# A nanobody against UPF0102 protein HMPREF3182_00320

Target, UPF0102 protein HMPREF3182_00320 from Negativicutes: MNTKLLGAYGEEIATTYLQQKKKYHILCRNYQTRTGEIDIIAQDKDILVFIEVKTRRSCTCGLPMEAVSLQKQRQITKTAICYLQAHEQWEMSCRFDVIEIFPLLPLNQQIHHIQHAFIPCF

Starting nanobody, numbered sequentially along its chain: QLQLVESGGGLVQPGGSLRLSCEASGFTVSGKISGWYRQAPGKQRELVAFISAEDRANYADSVKGRFTISRDNAKNTVYLQMNSLRPEDTAIYYCATIGLPPDPSAPNYMYWGKGTPVTVSS

Folding the sequences together gives this model.
């Protein structure tokens, strides 16, 4: 079982989807600080989007989308603030999205993009 | 007609090499995500390697250092160079390519080849 490769594959699908299908501008991938990591940082017109990518096996079909835990939301929020500070983008509107990738399903079912999946969590 | 055709499989001794080719017709592989999967008898199909839209290669741990994925956009072909082959590499190898056209009325697509068998045996 190669969960690391499948995760990298899922992130690549998500990045390509955002760039080619949604026409977001990809600013950064795998942004890391002491507070955590954000998988993808992109810009949708005037909105800065912080994106968590979740790769799932098809054998869990029928289950509702699992929410990002409060701990993970806090981690992403703190890391996003680090990004805003480092790039002096304090006045940008921001959004936190989740993309679920099901790489073993048919492609029309592989990509589930939840826009505005959570609000900043301190 | 849109298709992927794999070739280059066969019977090889342990320690030997094979080069698999995956030629696309009806669409281009440039700027897309392409991957090689394999399925051994009685096992689930597994991702072995993929190449990103930007030509970055990724590998399963079991093949890293022995397999190389590459793409030739002029020939519209994706390759898998397999060196130091082992009996456990015996499988049917499939290539796949994912397309995410920006036109929202155009469906996303994933094309699979029919597979090419590889047998590693003395």
């Amino acid at each position: 079982m190669n969960t690391k490769l499948l995760g990298a594959y899922g992130e690549e699908i998500a990045t390509t989807y955002l760039q080619q299908k949604k026409k977001y501008h990809i600013l950064c991938r795998n942004y890391q600080t002491r507070t955590g990591e954000i998988d993808i940082i992109a810009q949708d017109k005037d909105i800065l989007v912080f994106i968590e990518v979740k790769t799932r096996r098809s054998c869990t079909c029928g289950l509702p989308m699992e929410a990002v835990s409060l701990q993970k939301q806090r981690q992403i929020t703190k890391t996003a603030i680090c990004y805003l500070q480092a790039h002096e983008q304090w006045e940008m509107s921001c959004r936190f999205d989740v993309i679920e990738i099901f790489p073993l399903l048919p492609l029309n079912q592989q990509i589930h993009h939840i826009q505005h999946a959570f609000i900043p969590c301190f | 007609q849109l298709q992927l055709v794999e070739s280059g499989g066969g019977l090889v001794q342990p320690g030997g090499s094979l080069r698999l080719s995956c030629e696309a017709s009806g669409f281009t592989v440039s700027g897309k995500i392409s991957g090689w999967y394999r399925q051994a008898p009685g096992k689930q199909r597994e991702l072995v390697a993929f190449i990103s839209a930007e030509d970055r290669a990724n590998y399963a741990d079991s093949v890293k250092g022995r397999f190389t994925i590459s793409r030739d956009n002029a020939k519209n072909t994706v390759y898998l160079q397999m060196n130091s082959l082992r009996p456990e590499d015996t499988a049917i190898y499939y290539c796949a390519t994912i397309g995410l056209p920006p036109d929202p009325s155009a469906p996303n697509y994933m094309y699979w080849g029919k597979g090419t068998p590889v047998t590693v045996s003395s």

All structures and outcomes here are computed predictions, not laboratory measurements.

## Around target Glu12 and Lys23

Trial 1. Is the binder swap p.Asn58Tyr positive, negative or null for affinity?

Prediction: Positive, most likely. In CDR2, Asn58 only grazes target Leu5 and Ala8. The larger tyrosine lies against target Ala8 and Glu12 and hydrogen-bonds to Glu12, which apparently outweighs the contacts that binder Ile33 and Tyr37 lose with target Tyr9. This variant becomes the working design.

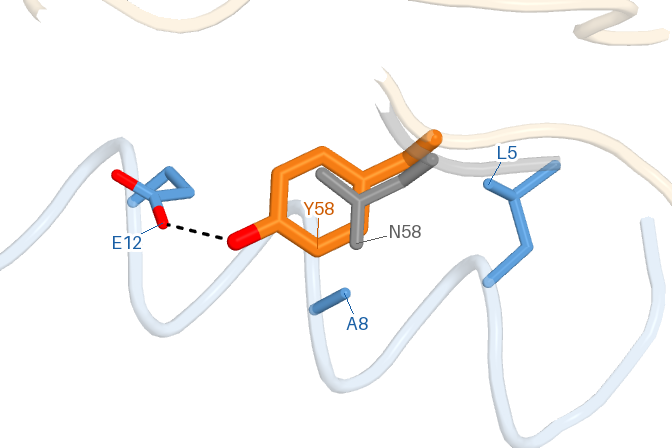
The p.Asn58Tyr swap, with the old side chain gray, the new one orange, and target Leu5, Ala8 and Glu12 blue. The close-ups each come from a single predicted structure, whose polar contacts are dashed; a bond that most other predictions lack is treated as absent in the text.

Trial 2. If the budget covers only improved binders, does p.Arg56Asn with p.Pro102Asp qualify?

Prediction: It doesn't; modelled binding falls sharply. In CDR3, Asp102 replaces proline's packing with a salt bridge to target Lys23. In CDR2, however, the short, neutral Asn56 loses arginine's salt bridge to target Glu12, and binder Tyr58 also lets go of Glu12. Either swap could be responsible, and neither is kept.

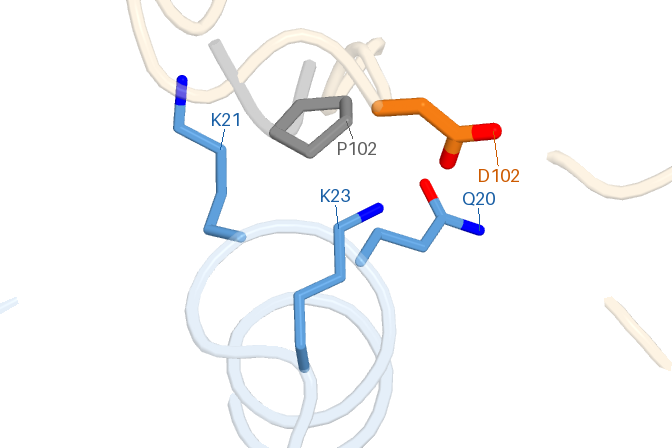
The p.Pro102Asp swap beside target Gln20, Lys21 and Lys23.

Trial 3. Is p.Arg56Trp a good or bad idea for binding?

Prediction: A bad idea; computed affinity drops. Tryptophan finds no lasting target contact. Arginine's salt bridge to target Glu12 seems worth its proximity to the like-charged target Arg29, so Arg56 stays.

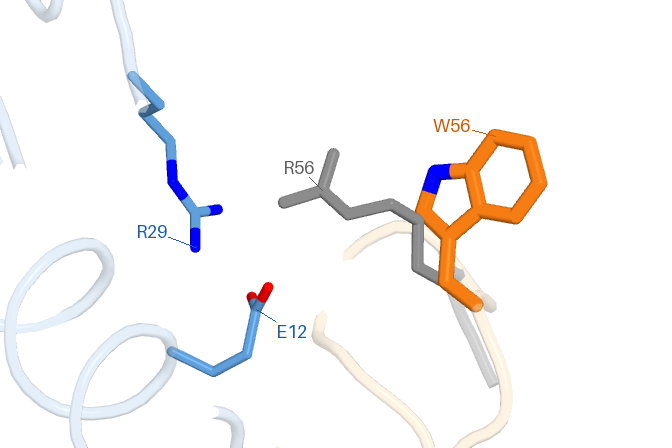
The p.Arg56Trp swap with target Glu12 and Arg29.

## The nonpolar patches

Trial 4. Does p.Leu100Glu improve binding, or is it a liability?

Prediction: It is expected to be a serious liability. Leu100 in CDR3 nestles against target Thr16, Tyr17 and Ile111, whereas glutamate holds on to nothing, probably because its charge favors water over this largely nonpolar patch. Binder Gly31 also loses its backbone hydrogen bond to target Gln20. Leucine stays.

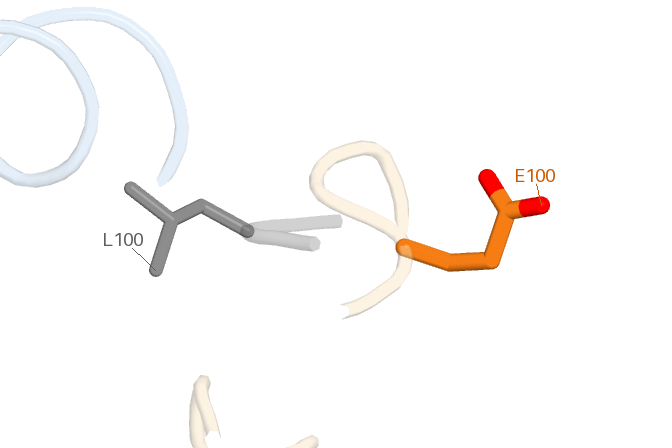
The p.Leu100Glu swap, with the old binder laid onto the new pose and no target residue near enough to draw.

Trial 5. Would one anticipate weaker binding from p.Arg56Pro with p.Leu100Ile than from the working design?

Prediction: Yes, much weaker binding is anticipated. The variant cannot be placed reliably on the target, so its contacts are unknown. Proline cannot supply arginine's salt bridge, and isoleucine branches differently from leucine, but their effects cannot be separated. Both are dropped.

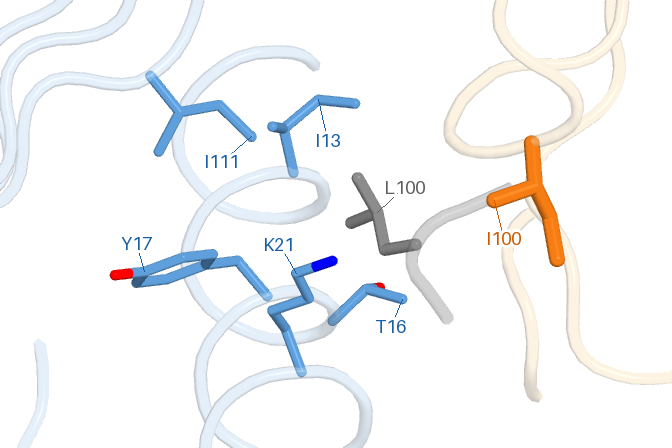
The p.Leu100Ile swap, laid onto the earlier design's pose, with target Ile13, Thr16, Tyr17, Lys21 and Ile111.

Trial 6. How does p.Phe50Ile with p.Tyr109Phe compare with the working design?

Prediction: It falls far short in computed affinity, and no trustworthy arrangement of the complex emerges. In the working design, Phe50 of CDR2 covers target Leu5, Ala8, Tyr9 and Glu12, while Tyr109 of CDR3 merely brushes target Leu107. Losing the Phe50 ring is a plausible but unproven cause. Neither swap is kept.

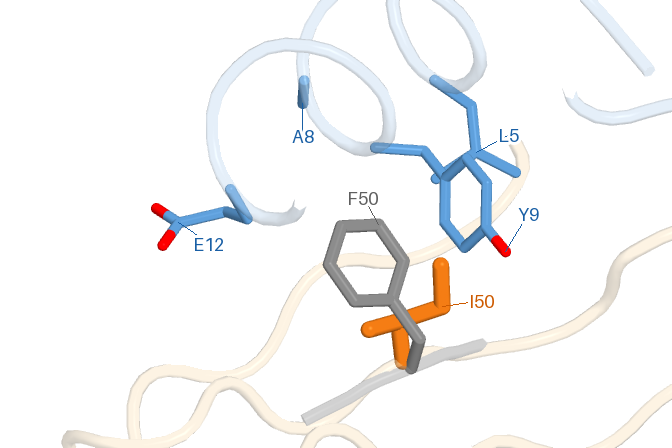
The p.Phe50Ile swap, laid onto the earlier design's pose, with target Leu5, Ala8, Tyr9 and Glu12.

## CDR3 at target Lys21

Trial 7. Would you rate p.Asn108Asp as positive, negative or null for affinity?

Prediction: Most likely positive. Aspartate is nearly the same shape as asparagine and still rests on target Leu107, but its charge turns a hydrogen bond with target Lys21 into a salt bridge. That seems to more than repay the loss of binder Ala106's backbone hydrogen bond to the same lysine. Asp108 joins the working design.

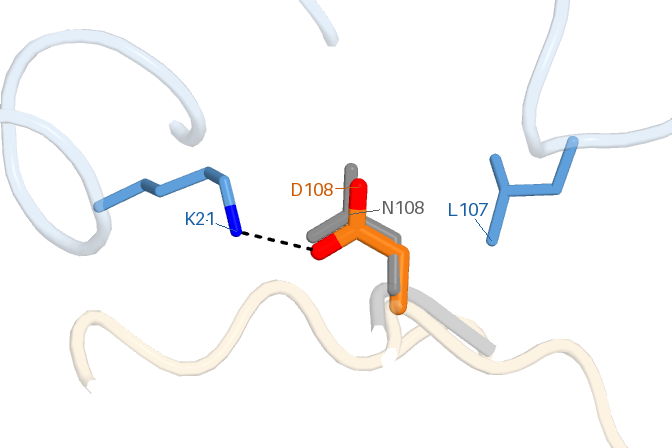
The p.Asn108Asp swap with target Lys21 and Leu107.

## CDR2 along the target helix

Trial 8. With funds only for tighter binders, does p.Ala57Pro qualify?

Prediction: It doesn't; modelled binding is flat. Although both its neighbors engage target Glu12, binder position 57 makes no persistent contact as either alanine or proline. Alanine stays.

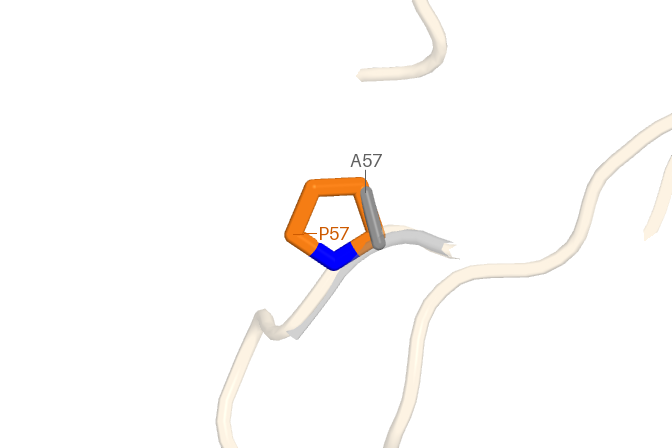
The p.Ala57Pro swap, with no target residue close enough to draw.

Trial 9. What about p.Tyr58Asn: good idea or bad?

Prediction: Bad; expected affinity drops steeply. The reversal gives up the packing against target Ala8 and Glu12 and the hydrogen bond to Glu12, leaving only glancing contact. Binder Ile33 and Tyr37 regain target Tyr9, apparently without compensating. Tyr58 stays.

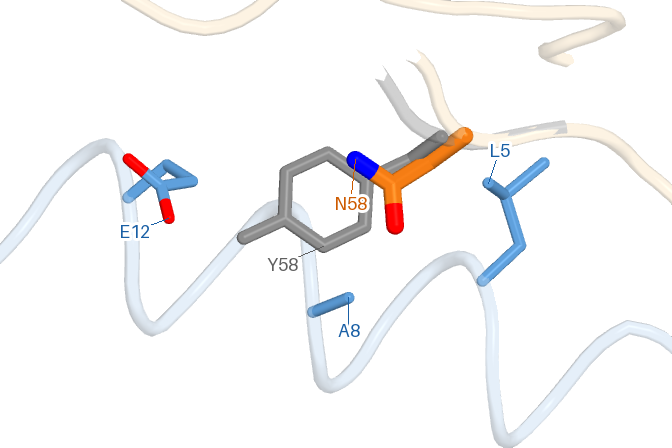
The p.Tyr58Asn swap with target Leu5, Ala8 and Glu12.

Trial 10. Is p.Tyr58His an improvement or a liability?

Prediction: Neither; it is computed to be about neutral. Histidine no longer packs against target Glu12 but still hydrogen-bonds to it and leans on target Ala8. This suggests that a polar ring reaching both residues is enough, which asparagine cannot offer. The working design keeps tyrosine.

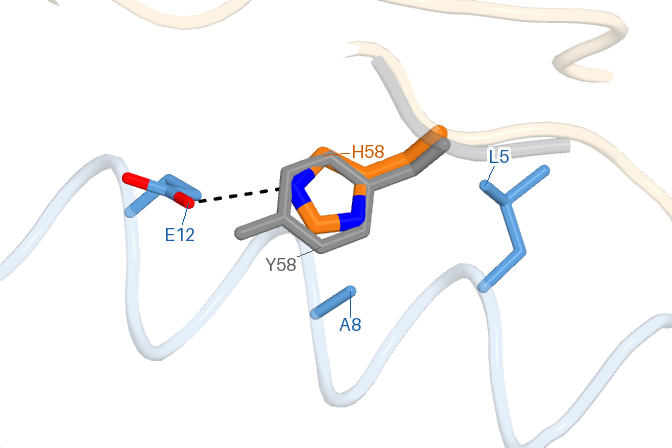
The p.Tyr58His swap with target Leu5, Ala8 and Glu12.

Trial 11. Should one expect p.Phe50Ser with p.Gly99Asp to bind less well than the working design?

Prediction: Yes, weaker binding is expected. The small Ser50 retains target Tyr9 but loses Leu5, Ala8 and Glu12. Position 99 in CDR3 skims target Leu107 before and after. Lost packing is the likelier cause, though the added charge or the loss of glycine's flexibility may contribute. Both swaps are dropped.

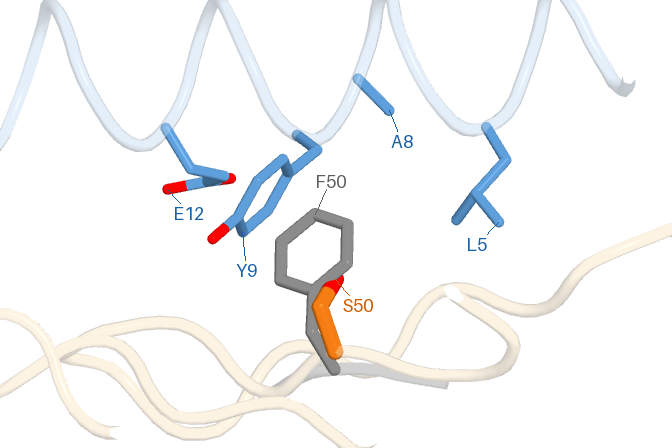
The p.Phe50Ser swap with target Leu5, Ala8, Tyr9 and Glu12.

## Where the target helix meets a loop

Trial 12. How does the affinity of p.Leu100Phe with p.Pro102Ser compare with the working design's?

Prediction: The modelled affinities match closely. Phe100 keeps leucine's partners and adds target Lys21, suggesting room for a larger nonpolar group. Ser102 loses proline's packing against target Lys21 and Lys23, and binder Pro101 loses its backbone hydrogen bond to Lys21. Gains and losses may cancel, and the working design is unchanged.

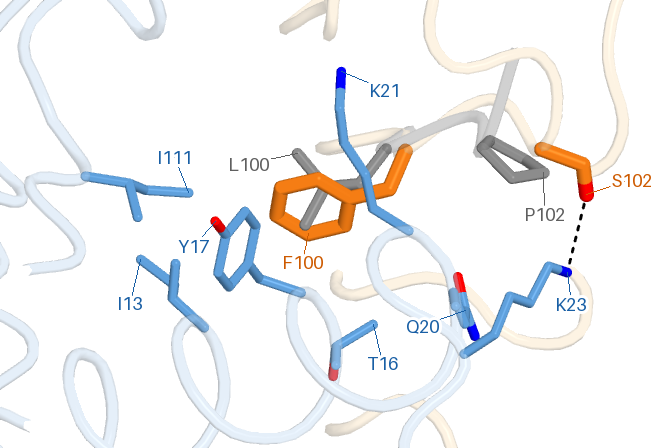
The p.Leu100Phe and p.Pro102Ser swaps with target residues including Thr16, Tyr17, Lys21, Lys23 and Ile111.

Trial 13. Is p.Glu54Ser positive, negative or null for affinity?

Prediction: Null, most likely. Glu54 in CDR2 scarcely reaches target Gln19, and serine makes no regular contact, so little seems to be at stake. Glutamate stays.

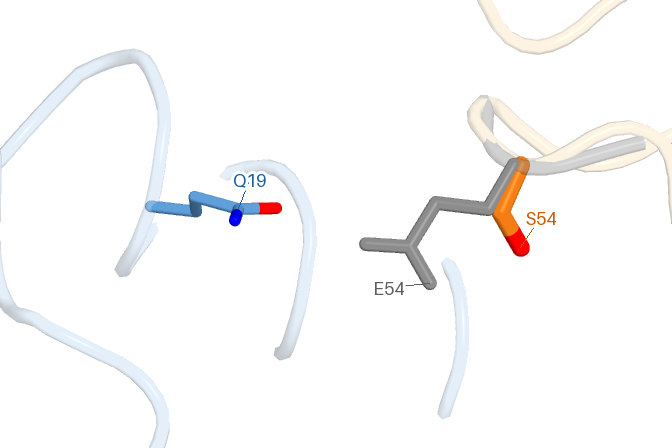
The p.Glu54Ser swap near target Gln19.

Trial 14. On a budget reserved for improvements, does p.Gly31Ala with p.Pro102Ser qualify?

Prediction: It qualifies; computed affinity goes up. Ala31 in CDR1 keeps glycine's backbone hydrogen bond to target Gln20, and here Ser102 lies against target Lys21 and Lys23 as proline does. The contacts do not explain the gain, and neither swap can take sole credit. Both enter the working design.

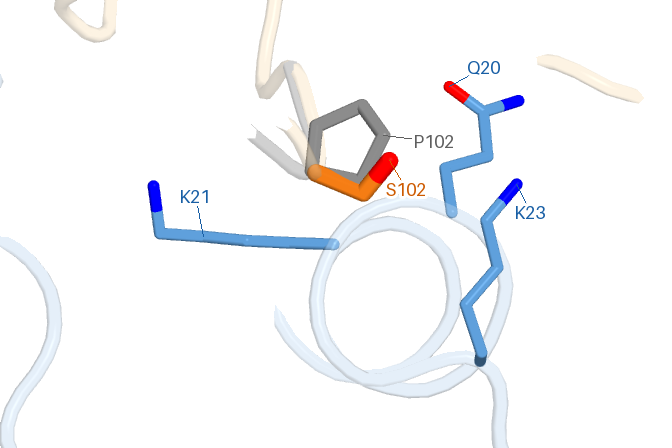
The p.Pro102Ser swap with target Gln20, Lys21 and Lys23.

## Polar contacts at target Glu12, Gln20 and Lys21

Trial 15. Is pairing p.Tyr58Asn with p.Tyr109Lys a good or bad idea?

Prediction: A bad one; modelled binding drops. Asn58 again forfeits tyrosine's hold on target Ala8 and Glu12, while binder position 109 remains at the fringe of target Leu107. Trial 9 points to Asn58 as the probable cause. Neither swap is kept.

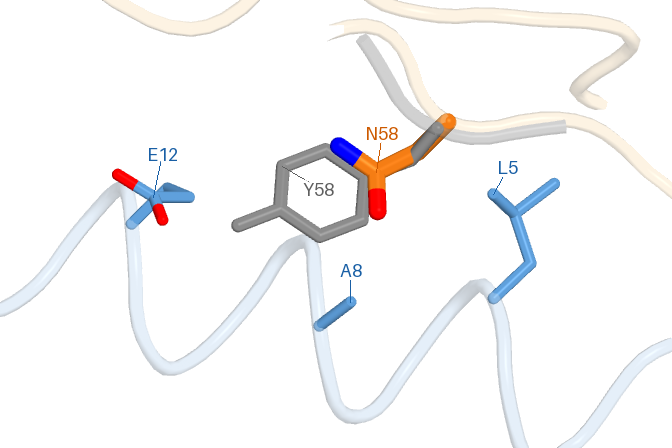
The p.Tyr58Asn swap beside target Leu5, Ala8 and Glu12.

Trial 16. Does p.Ala31Gly with p.Asp108Asn improve binding, or is it a liability?

Prediction: It is an expected liability. Gly31 preserves the backbone bond to target Gln20, but Asn108 reduces the salt bridge with target Lys21 to a hydrogen bond, and binder Ser102 stops packing against that lysine. A cost from the lost charge fits trial 7, though Gly31 may contribute. The working design stands.

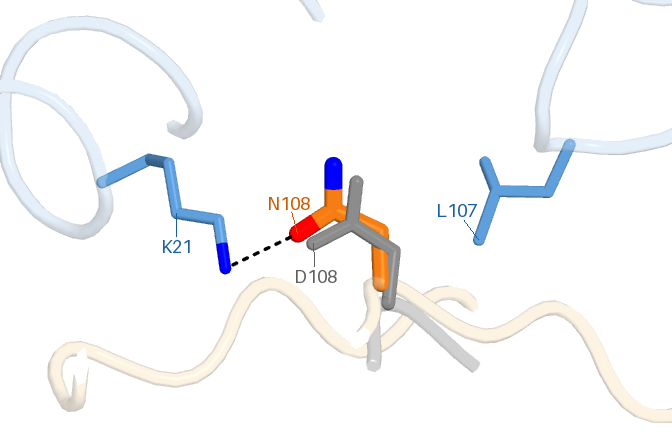
The p.Asp108Asn swap with target Lys21 and Leu107.

## The whole interface

The best design comes from trial 14. It carries p.Gly31Ala, p.Asn58Tyr, p.Pro102Ser and p.Asn108Asp and is predicted to bind far better than the starting nanobody.

Final sequence: QLQLVESGGGLVQPGGSLRLSCEASGFTVSAKISGWYRQAPGKQRELVAFISAEDRAYYADSVKGRFTISRDNAKNTVYLQMNSLRPEDTAIYYCATIGLPSDPSAPDYMYWGKGTPVTVSS

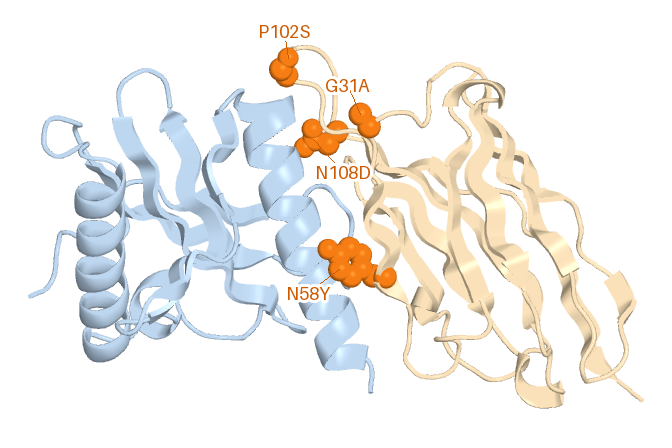
The final complex, with the target pale blue, the binder pale orange and side chains that differ from the start as orange spheres.

The predictions favor nonpolar packing along the target helix, combined with partners for its charges. Binder position 50 appears to suit a broad aromatic ring over target Leu5, Ala8, Tyr9 and Glu12. Position 100 suits leucine, or perhaps phenylalanine, against target Thr16, Tyr17 and Ile111.

Target Glu12 is best served by binder Arg56 and a hydrogen-bonding ring, tyrosine or histidine, at 58. Target Lys21 favors the negative charge of binder Asp108. Ala31 and Ser102 are favored as a pair, while the swaps tried at 54 and 57 make little difference.

The predictions argue against glutamate at binder position 100, asparagine at 58, removing the charge at 56 or 108, and probably shrinking Phe50.